Student: The target is an MBL fold metallo-hydrolase from Bacilli: IGGSNQVEAPYFIHENDVAALKHKISVQKQFSNRVMLDKDLEVIPAPGHTPGTTLFLWDDGHHRYLFTGDFICFEGKRWRTVILGSSDREKSIQSLEMVKELDLDVLVPWVTIKDEPLVYFVENEYEKREQIQNIIDRVREGENS

The starting design is a 91-residue minibinder: HNNMSKKEKKKEKEAKKLRKRFDKLVKKGEKLYEKYGKEGIDPQDYGSSVLKLQNVLKLFKDGKGKEAFKDEKERKEFIKKFEKVIDKLLN

Computed backbone of the complex, before any changes:
Amino acid sequence: IGGSNQVEAPYFIHENDVAALKHKISVQKQFSNRVMLDKDLEVIPAPGHTPGTTLFLWDDGHHRYLFTGDFICFEGKRWRTVILGSSDREKSIQSLEMVKELDLDVLVPWVTIKDEPLVYFVENEYEKREQIQNIIDRVREGENS
Amino acid sequence: HNNMSKKEKKKEKEAKKLRKRFDKLVKKGEKLYEKYGKEGIDPQDYGSSVLKLQNVLKLFKDGKGKEAFKDEKERKEFIKKFEKVIDKLLN
């Protein structure tokens, strides 16, 4: 059961199918530091939507791409998040605050709503901060996006 | 008639392949968790995240998002670089 954030998942894996793959309760997760796998790839914990929501920040030599999954995706001209009944709103806000401070050029979700981009080039720092702050404000007011 | 249709049989086969890929990725995540300890990534979260990222790669290969690139050469170069990112996550 997907709830209100049931968007079209990448065409062979649905969010609920991924969740069903897990066999054991994860070790009690603490906030983890960001992990550099190489000079150009960072693995970033961003709990909230799920406890294990993970982002990837990749510098390809020209742009810094943030692979956001369904942590940030697009709905019309607005950026949005995904809050499930099981999500942690406070942690989602904390993770969004962290992303607001990241040096990034491009957002790449893996869940697209009809006609929304898979690759979005951020216009400038003000757009990033404003759009993310708007998500934070909506989540604080009890919205799920 | 409703035998186990080609669609149902194909879906079952794809589910088994997905399970095997996930389990393999979890093992890789376990190595990262051991290396970084409490400050690392939960192995199952690593596995699911990489699997979702592989979905994104396939979407690019299938032509999604191609309008973000100047031309086909730039898109193919991006895809090659992205494949290397996936390889780093797998190994």

How does it sit?

Tutor: All structures and binding outcomes here are computed, with no experiment behind them. The binder uses three helices. Helix 1 runs past the target's Leu21 and Val35, helix 2 covers its Ile13, Phe56 and Trp110, and helix 3 lies against its Leu41, Trp58 and Phe67. Each round alters the reference, the best design so far.

Student: The first replacement is F82G, in helix 3. What happens?

Tutor: It ranks worse, and the binder cannot be placed reliably. Phe82 rests against the target's Trp58 and Phe67. Glycine probably leaves a cavity there and loosens the helix.

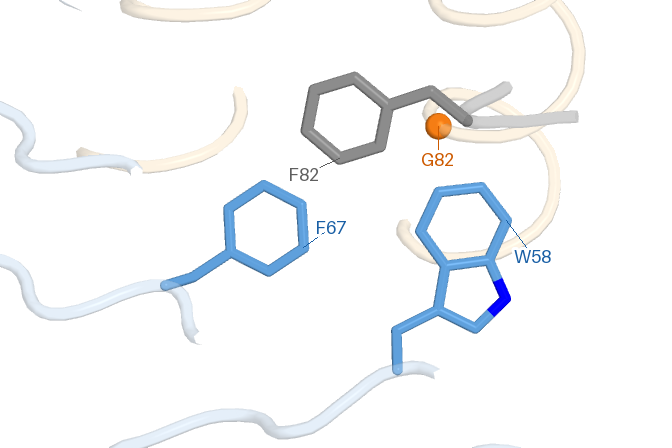
F82G beside the target's Trp58 and Phe67, with the old side chain gray, the new one orange and target residues blue. Throughout, dashed lines are the polar contacts of just the one model drawn; the text goes by what most predictions agree on, which may be fewer bonds.

Student: What about L18K, in helix 1?

Tutor: It ranks about the same. Leu18 touches the target's Ile13 and Leu21, while lysine finds no lasting partner and the binder moves. Those contacts seem dispensable, and the reference stays.

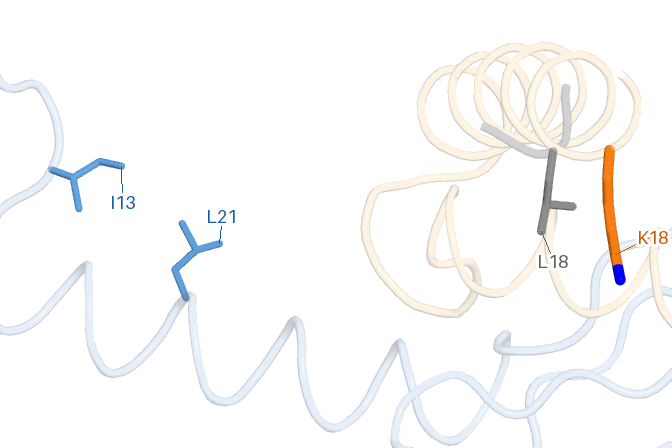
L18K with the target's Ile13 and Leu21.

Student: And R19Q with L51A, in helices 1 and 2?

Tutor: The pair is predicted to bind worse. Gln19 still meets the target's Leu21 but lacks arginine's hydrogen bonds to that backbone and to His23. Ala51 hardly reaches the target's Ile13, which leucine covers. Either loss could be responsible.

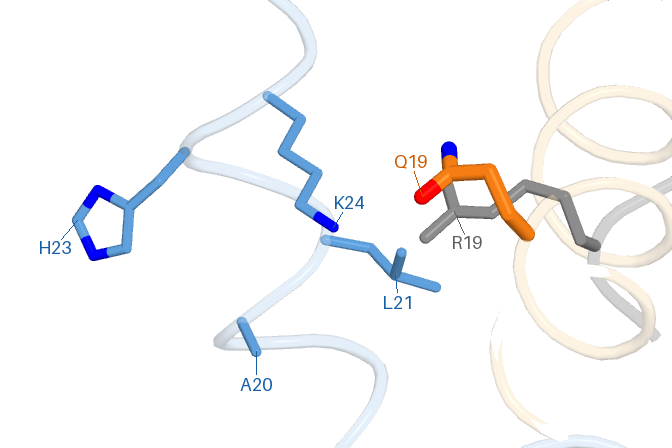
R19Q near the target's Leu21, His23 and Lys24.

Student: How does F22Q, in helix 1, fare?

Tutor: Predicted binding is essentially unchanged. The ring's contacts with the target's Leu21 and Lys22 disappear, but the binder resettles with its Tyr46 against the target's Val43 and Phe56, perhaps compensating. The reference stands.

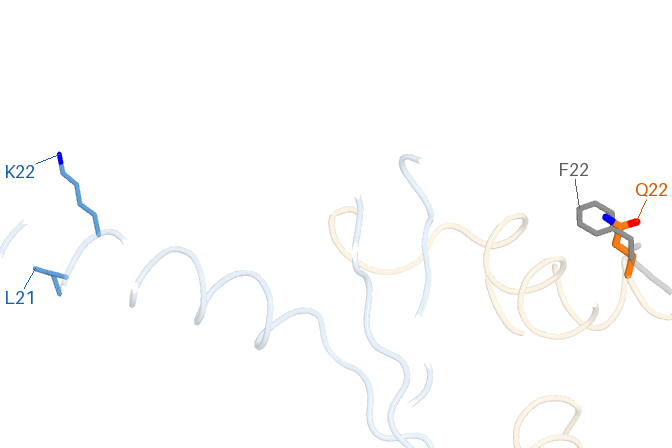
F22Q with the target's Leu21 and Lys22.

Student: What does E39L do, at the end of helix 1?

Tutor: It ranks level with the reference and is not kept. Glutamate hydrogen-bonds to the target's Asn33, whereas leucine leans on its Val35, apparently an even trade of polar for hydrophobic contact.

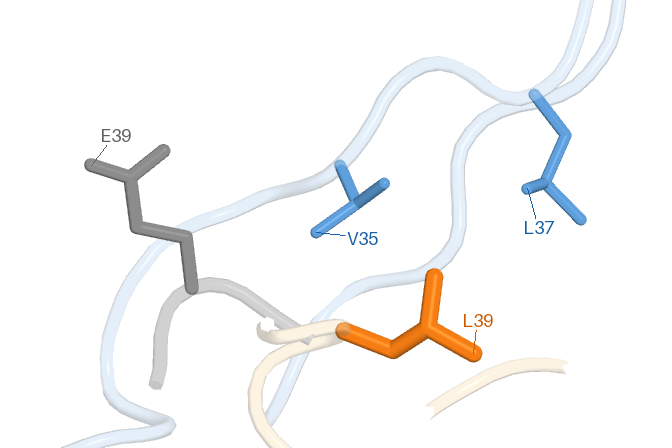
E39L near the target's Val35 and Leu37, with the old binder laid onto the new pose.

Student: Next come S49Q in helix 2 and K81L in helix 3.

Tutor: That design is expected to be a much weaker binder, and its placement is uncertain. Little Ser49 fits against the target's Thr54 and Phe56, where glutamine may lack room. Lys81 lies along the target's Trp58 and hydrogen-bonds to its Asp60 backbone, which a leucine side chain cannot do. The effects can't be separated.

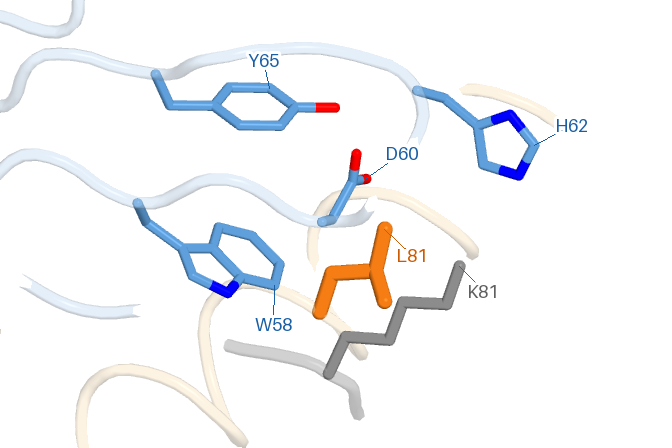
K81L with the target's Trp58, Asp60, His62 and Tyr65.

Student: What of G40E, in the loop after helix 1, with V56Y in helix 2?

Tutor: They rank far worse, with no dependable binding arrangement. Gly40's backbone hydrogen-bonds to the target's Ser32, and Val56 sits against its Trp110. Glutamate might restrict the loop, or tyrosine might crowd the tryptophan.

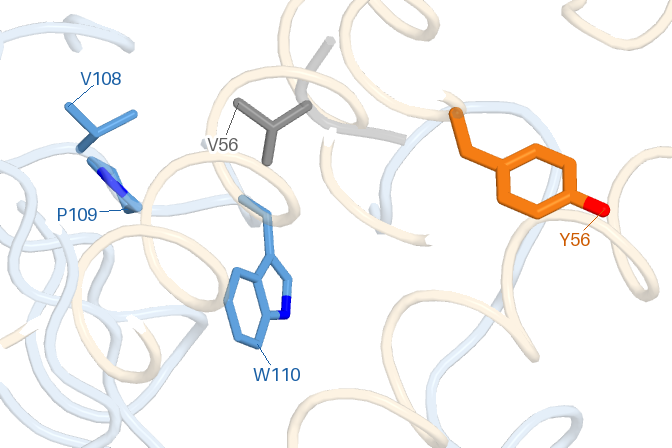
V56Y near the target's Val108, Pro109 and Trp110, with the variant laid onto the earlier design's pose.

Student: And Q44E, early in helix 2?

Tutor: This is predicted to bind better and becomes the reference. Glutamate keeps glutamine's contact with the target's Lys22 and its hydrogen bonds to the His23 and Lys24 backbone, then adds one to His23 itself. A negative charge plausibly suits this lysine-rich loop.

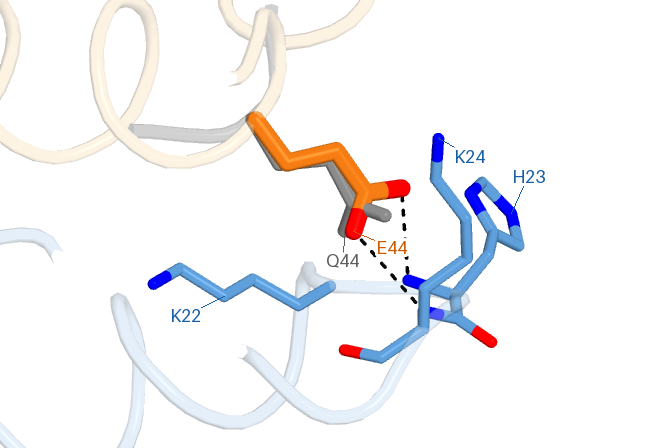
Q44E with the target's Lys22, His23 and Lys24.

Student: On that background, what do R19E and S49V do?

Tutor: Together they rank far worse, leaving the binder's position unresolved. Arg19's hydrogen bond to the target's Leu21 backbone is beyond a glutamate side chain, and branched valine may crowd Ser49's site. Both designs enlarging residue 49 do badly, though each has a second replacement.

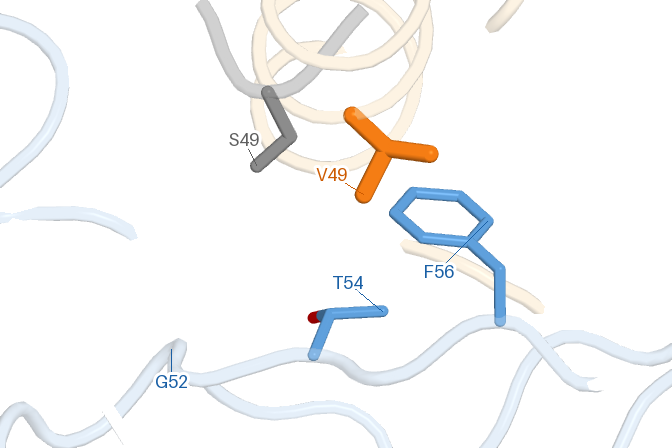
S49V with the target's Gly52, Thr54 and Phe56.

Student: How about S48L and N55S, both in helix 2?

Tutor: The result is expected to be a weaker binder. Leu48 reaches the target's Val18, which serine only grazes. Ser55 touches the target's Phe12 and Trp110 but lacks asparagine's hydrogen bond to the Ile13 backbone. That loss may outweigh the added packing.

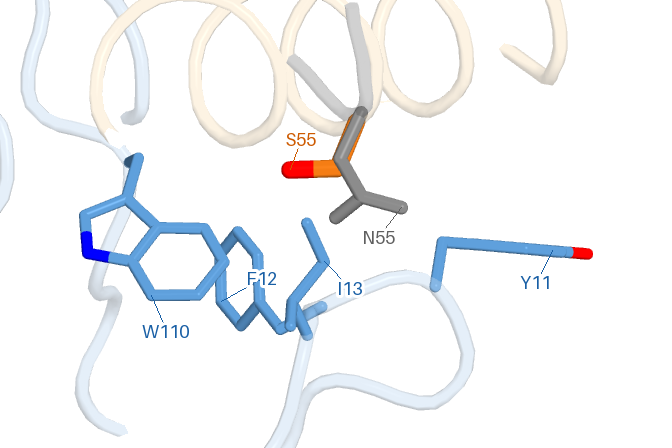
N55S with the target's Phe12, Ile13 and Trp110.

Student: What if the replacement is F82Y?

Tutor: It ranks worse. Either ring touches the target's Phe67, but the binder moves and its Leu18 and Arg19 leave the target's Leu21. An extra hydroxyl may be awkward in these hydrophobic surroundings. With the glycine result, this suggests the site wants a large, wholly nonpolar side chain.

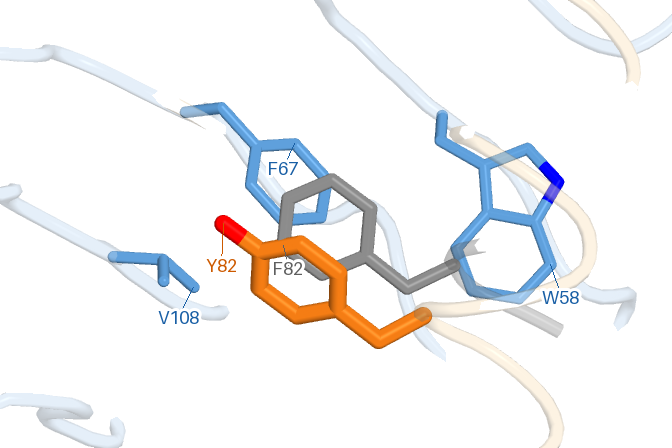
F82Y with the target's Trp58, Phe67 and Val108.

Student: And Y36I, in helix 1?

Tutor: Binding is predicted to be worse. Isoleucine keeps tyrosine's contact with the target's Val35 and adds Asn33, yet the binder again slips from the target's Leu21. The local contacts don't explain the drop.

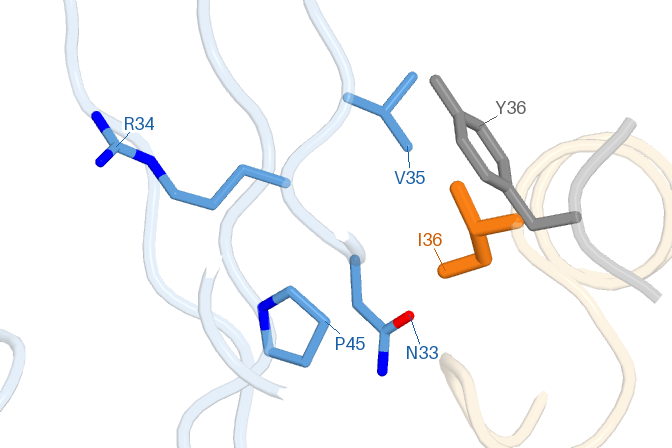
Y36I with the target's Asn33, Val35 and Pro45.

Student: What comes of E44N with N55L?

Tutor: They rank far worse. The shorter, neutral Asn44 loses glutamate's whole hold on the target's Lys22, His23 and Lys24. Leu55 stays against the target's Trp110 without the hydrogen bond to its Ile13. Both ends of helix 2 thus lose polar attachments, which probably matters.

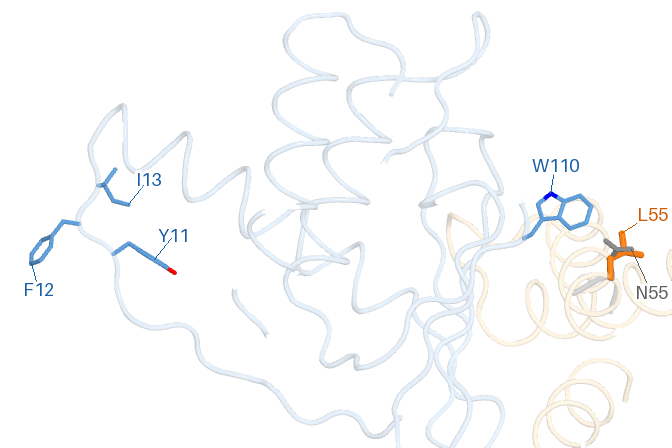
N55L with the target's Phe12, Ile13 and Trp110.

Student: Now D45Y and F60L, both in helix 2?

Tutor: This design is expected to be a stronger binder, and it is the new reference. Asp45's salt bridge to the target's Lys22 and hydrogen bond to its Ser26 go, while tyrosine spreads across the target's Gly52, Thr53, Thr54 and Trp110. Leu60 keeps the target's Leu118 but gives up Val108 and Val119, and the binder resettles. Tyrosine's broad packing is a tempting explanation, but neither replacement appears alone.

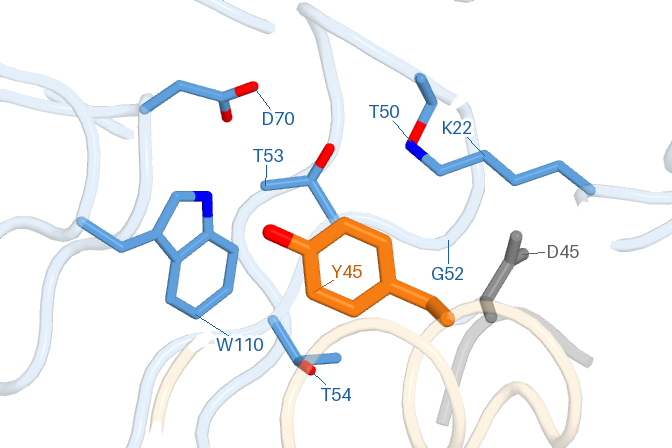
D45Y with the target's Lys22, Gly52, Thr53, Thr54 and Trp110.

Student: What about Y36L with K64V, in the loop after helix 2?

Tutor: The combination ranks worse. Leu36 retains the target's Val35 but not Leu37, which tyrosine also reaches in this reference. Val64 touches the target's Leu118, as lysine does, although it lacks the charge and length. The binder moves, and the contacts single out neither replacement.

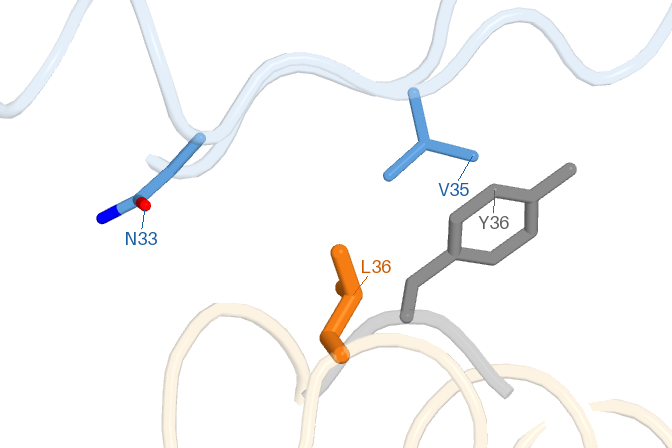
Y36L near the target's Asn33 and Val35, with the old binder laid onto the new pose.

Student: And two phenylalanines, K52F and N55F?

Tutor: They are predicted to bind far worse, and no trustworthy placement emerges. Lys52 lies against the target's Trp110, and Asn55 now hydrogen-bonds to its Phe12 backbone. Two rigid rings a helical turn apart may not fit, and neither can replace that bond.

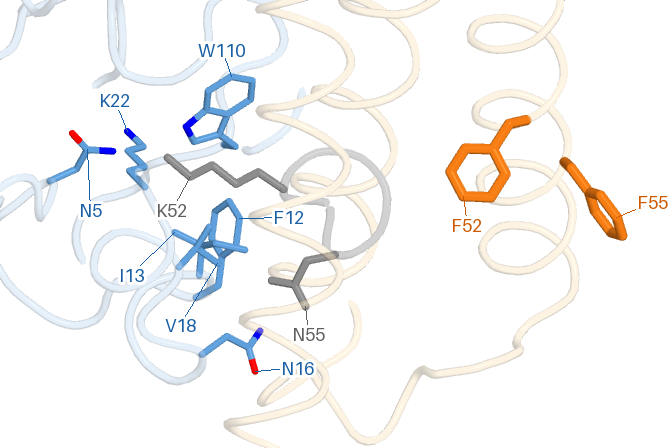
K52F and N55F near the target's Phe12, Ile13 and Trp110, with the variant laid onto the earlier design's pose.

Student: What happens when Y36L comes with G47L, in helix 2?

Tutor: That pair ranks better and is carried forward. Leu36 again keeps only the target's Val35. Gly47 has no lasting contact, whereas Leu47 reaches the target's Val18 and Leu21. The binder adjusts, its Arg21 forming a salt bridge with the target's Asp17. Since Y36L also occurs in a losing pair, filling the space at 47 is the likelier benefit, though it isn't isolated.

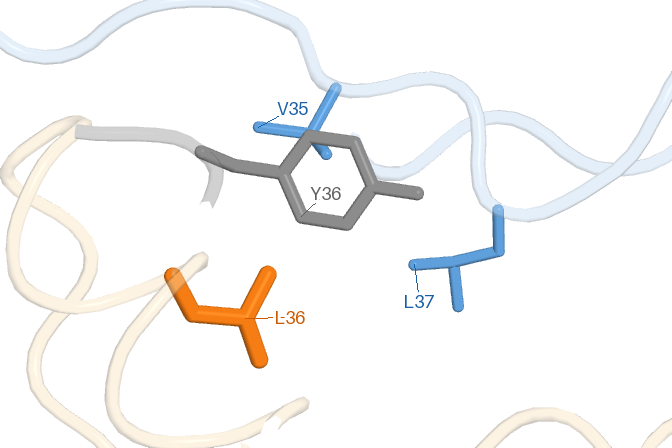
Y36L near the target's Val35 and Leu37, with the old binder laid onto the new pose.

Student: How do I41L, in the first loop, and K61R, in helix 2, compare?

Tutor: Despite being conservative, they rank far worse. Ile41 touches the target's Val35, Val43 and Pro45, and leucine misses Pro45. Neither residue at 61 holds the target, and the binder's Arg21 loses its salt bridge. Isoleucine's shape may matter, but these changes hardly explain so large a drop.

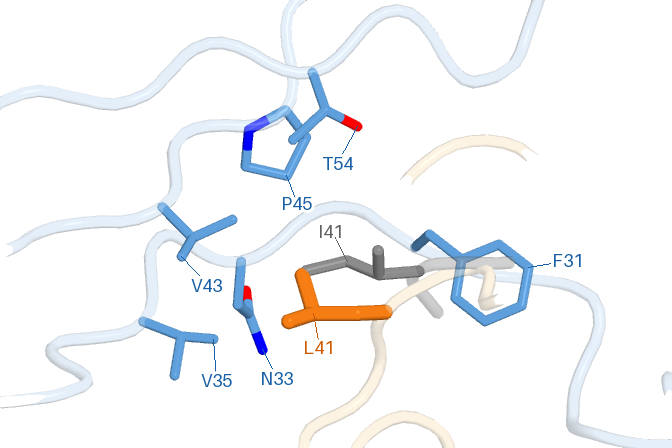
I41L with the target's Val35, Val43 and Pro45.

Student: And G40K?

Tutor: It is expected to be a far weaker binder. Lysine touches the target's Val35, but the backbone hydrogen bond to its Ser32 goes. The binder moves, losing the links from its Gly37 to the target's Gln28 and its Arg21 to the target's Asp17. Glutamate here also belongs to a poor design, so the loop may need glycine's backbone freedom.

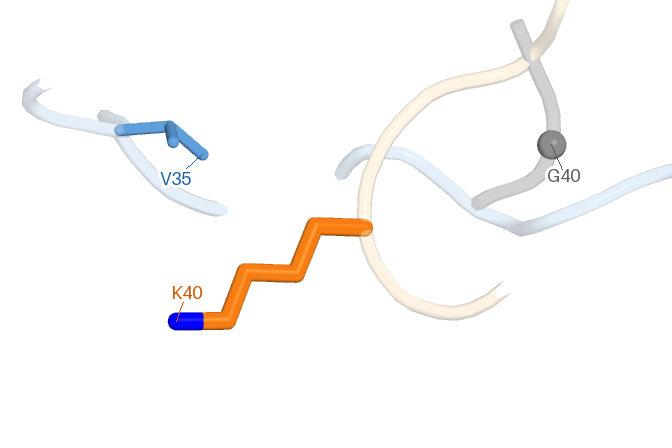
G40K near the target's Val35, with the old binder laid onto the new pose.

Student: Which design comes out best overall?

Tutor: The one carrying Y36L, Q44E, D45Y, G47L and F60L. It ranks far better than the start, with a confidently predicted interface.

Its sequence is: HNNMSKKEKKKEKEAKKLRKRFDKLVKKGEKLYEKLGKEGIDPEYYLSSVLKLQNVLKLLKDGKGKEAFKDEKERKEFIKKFEKVIDKLLN

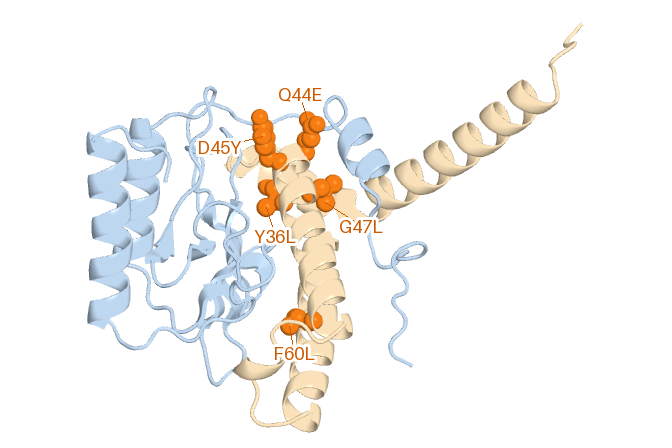
The final complex, with the target pale blue, the binder pale orange and side chains that differ from the start as orange spheres.

Student: So what does this target want from a binder?

Tutor: The predictions favor broad hydrophobic coverage with well-placed polar links. Single replacements give the clearest evidence: phenylalanine at binder position 82 against the target's Phe67, glycine at 40 beside its Ser32, and glutamate at 44 by its Lys22 loop.

Paired replacements suggest, less firmly, tyrosine at 45 over the target's Thr50 to Gly52 and leucine at 47 against its Val18 and Leu21. They also favor keeping Ile41, a small Ser49, Lys52, which in the final model forms a salt bridge with the target's Asp70, and Asn55. Leucine is acceptable at 36 and 60 in this combination, while 18, 22 and 39 tolerate the early replacements tried.

The predictions argue against a side chain at 40, a cavity or hydroxyl at 82 and, more tentatively, extra bulk at 49 or new aromatic rings at 52, 55 and 56, near the target's Trp110.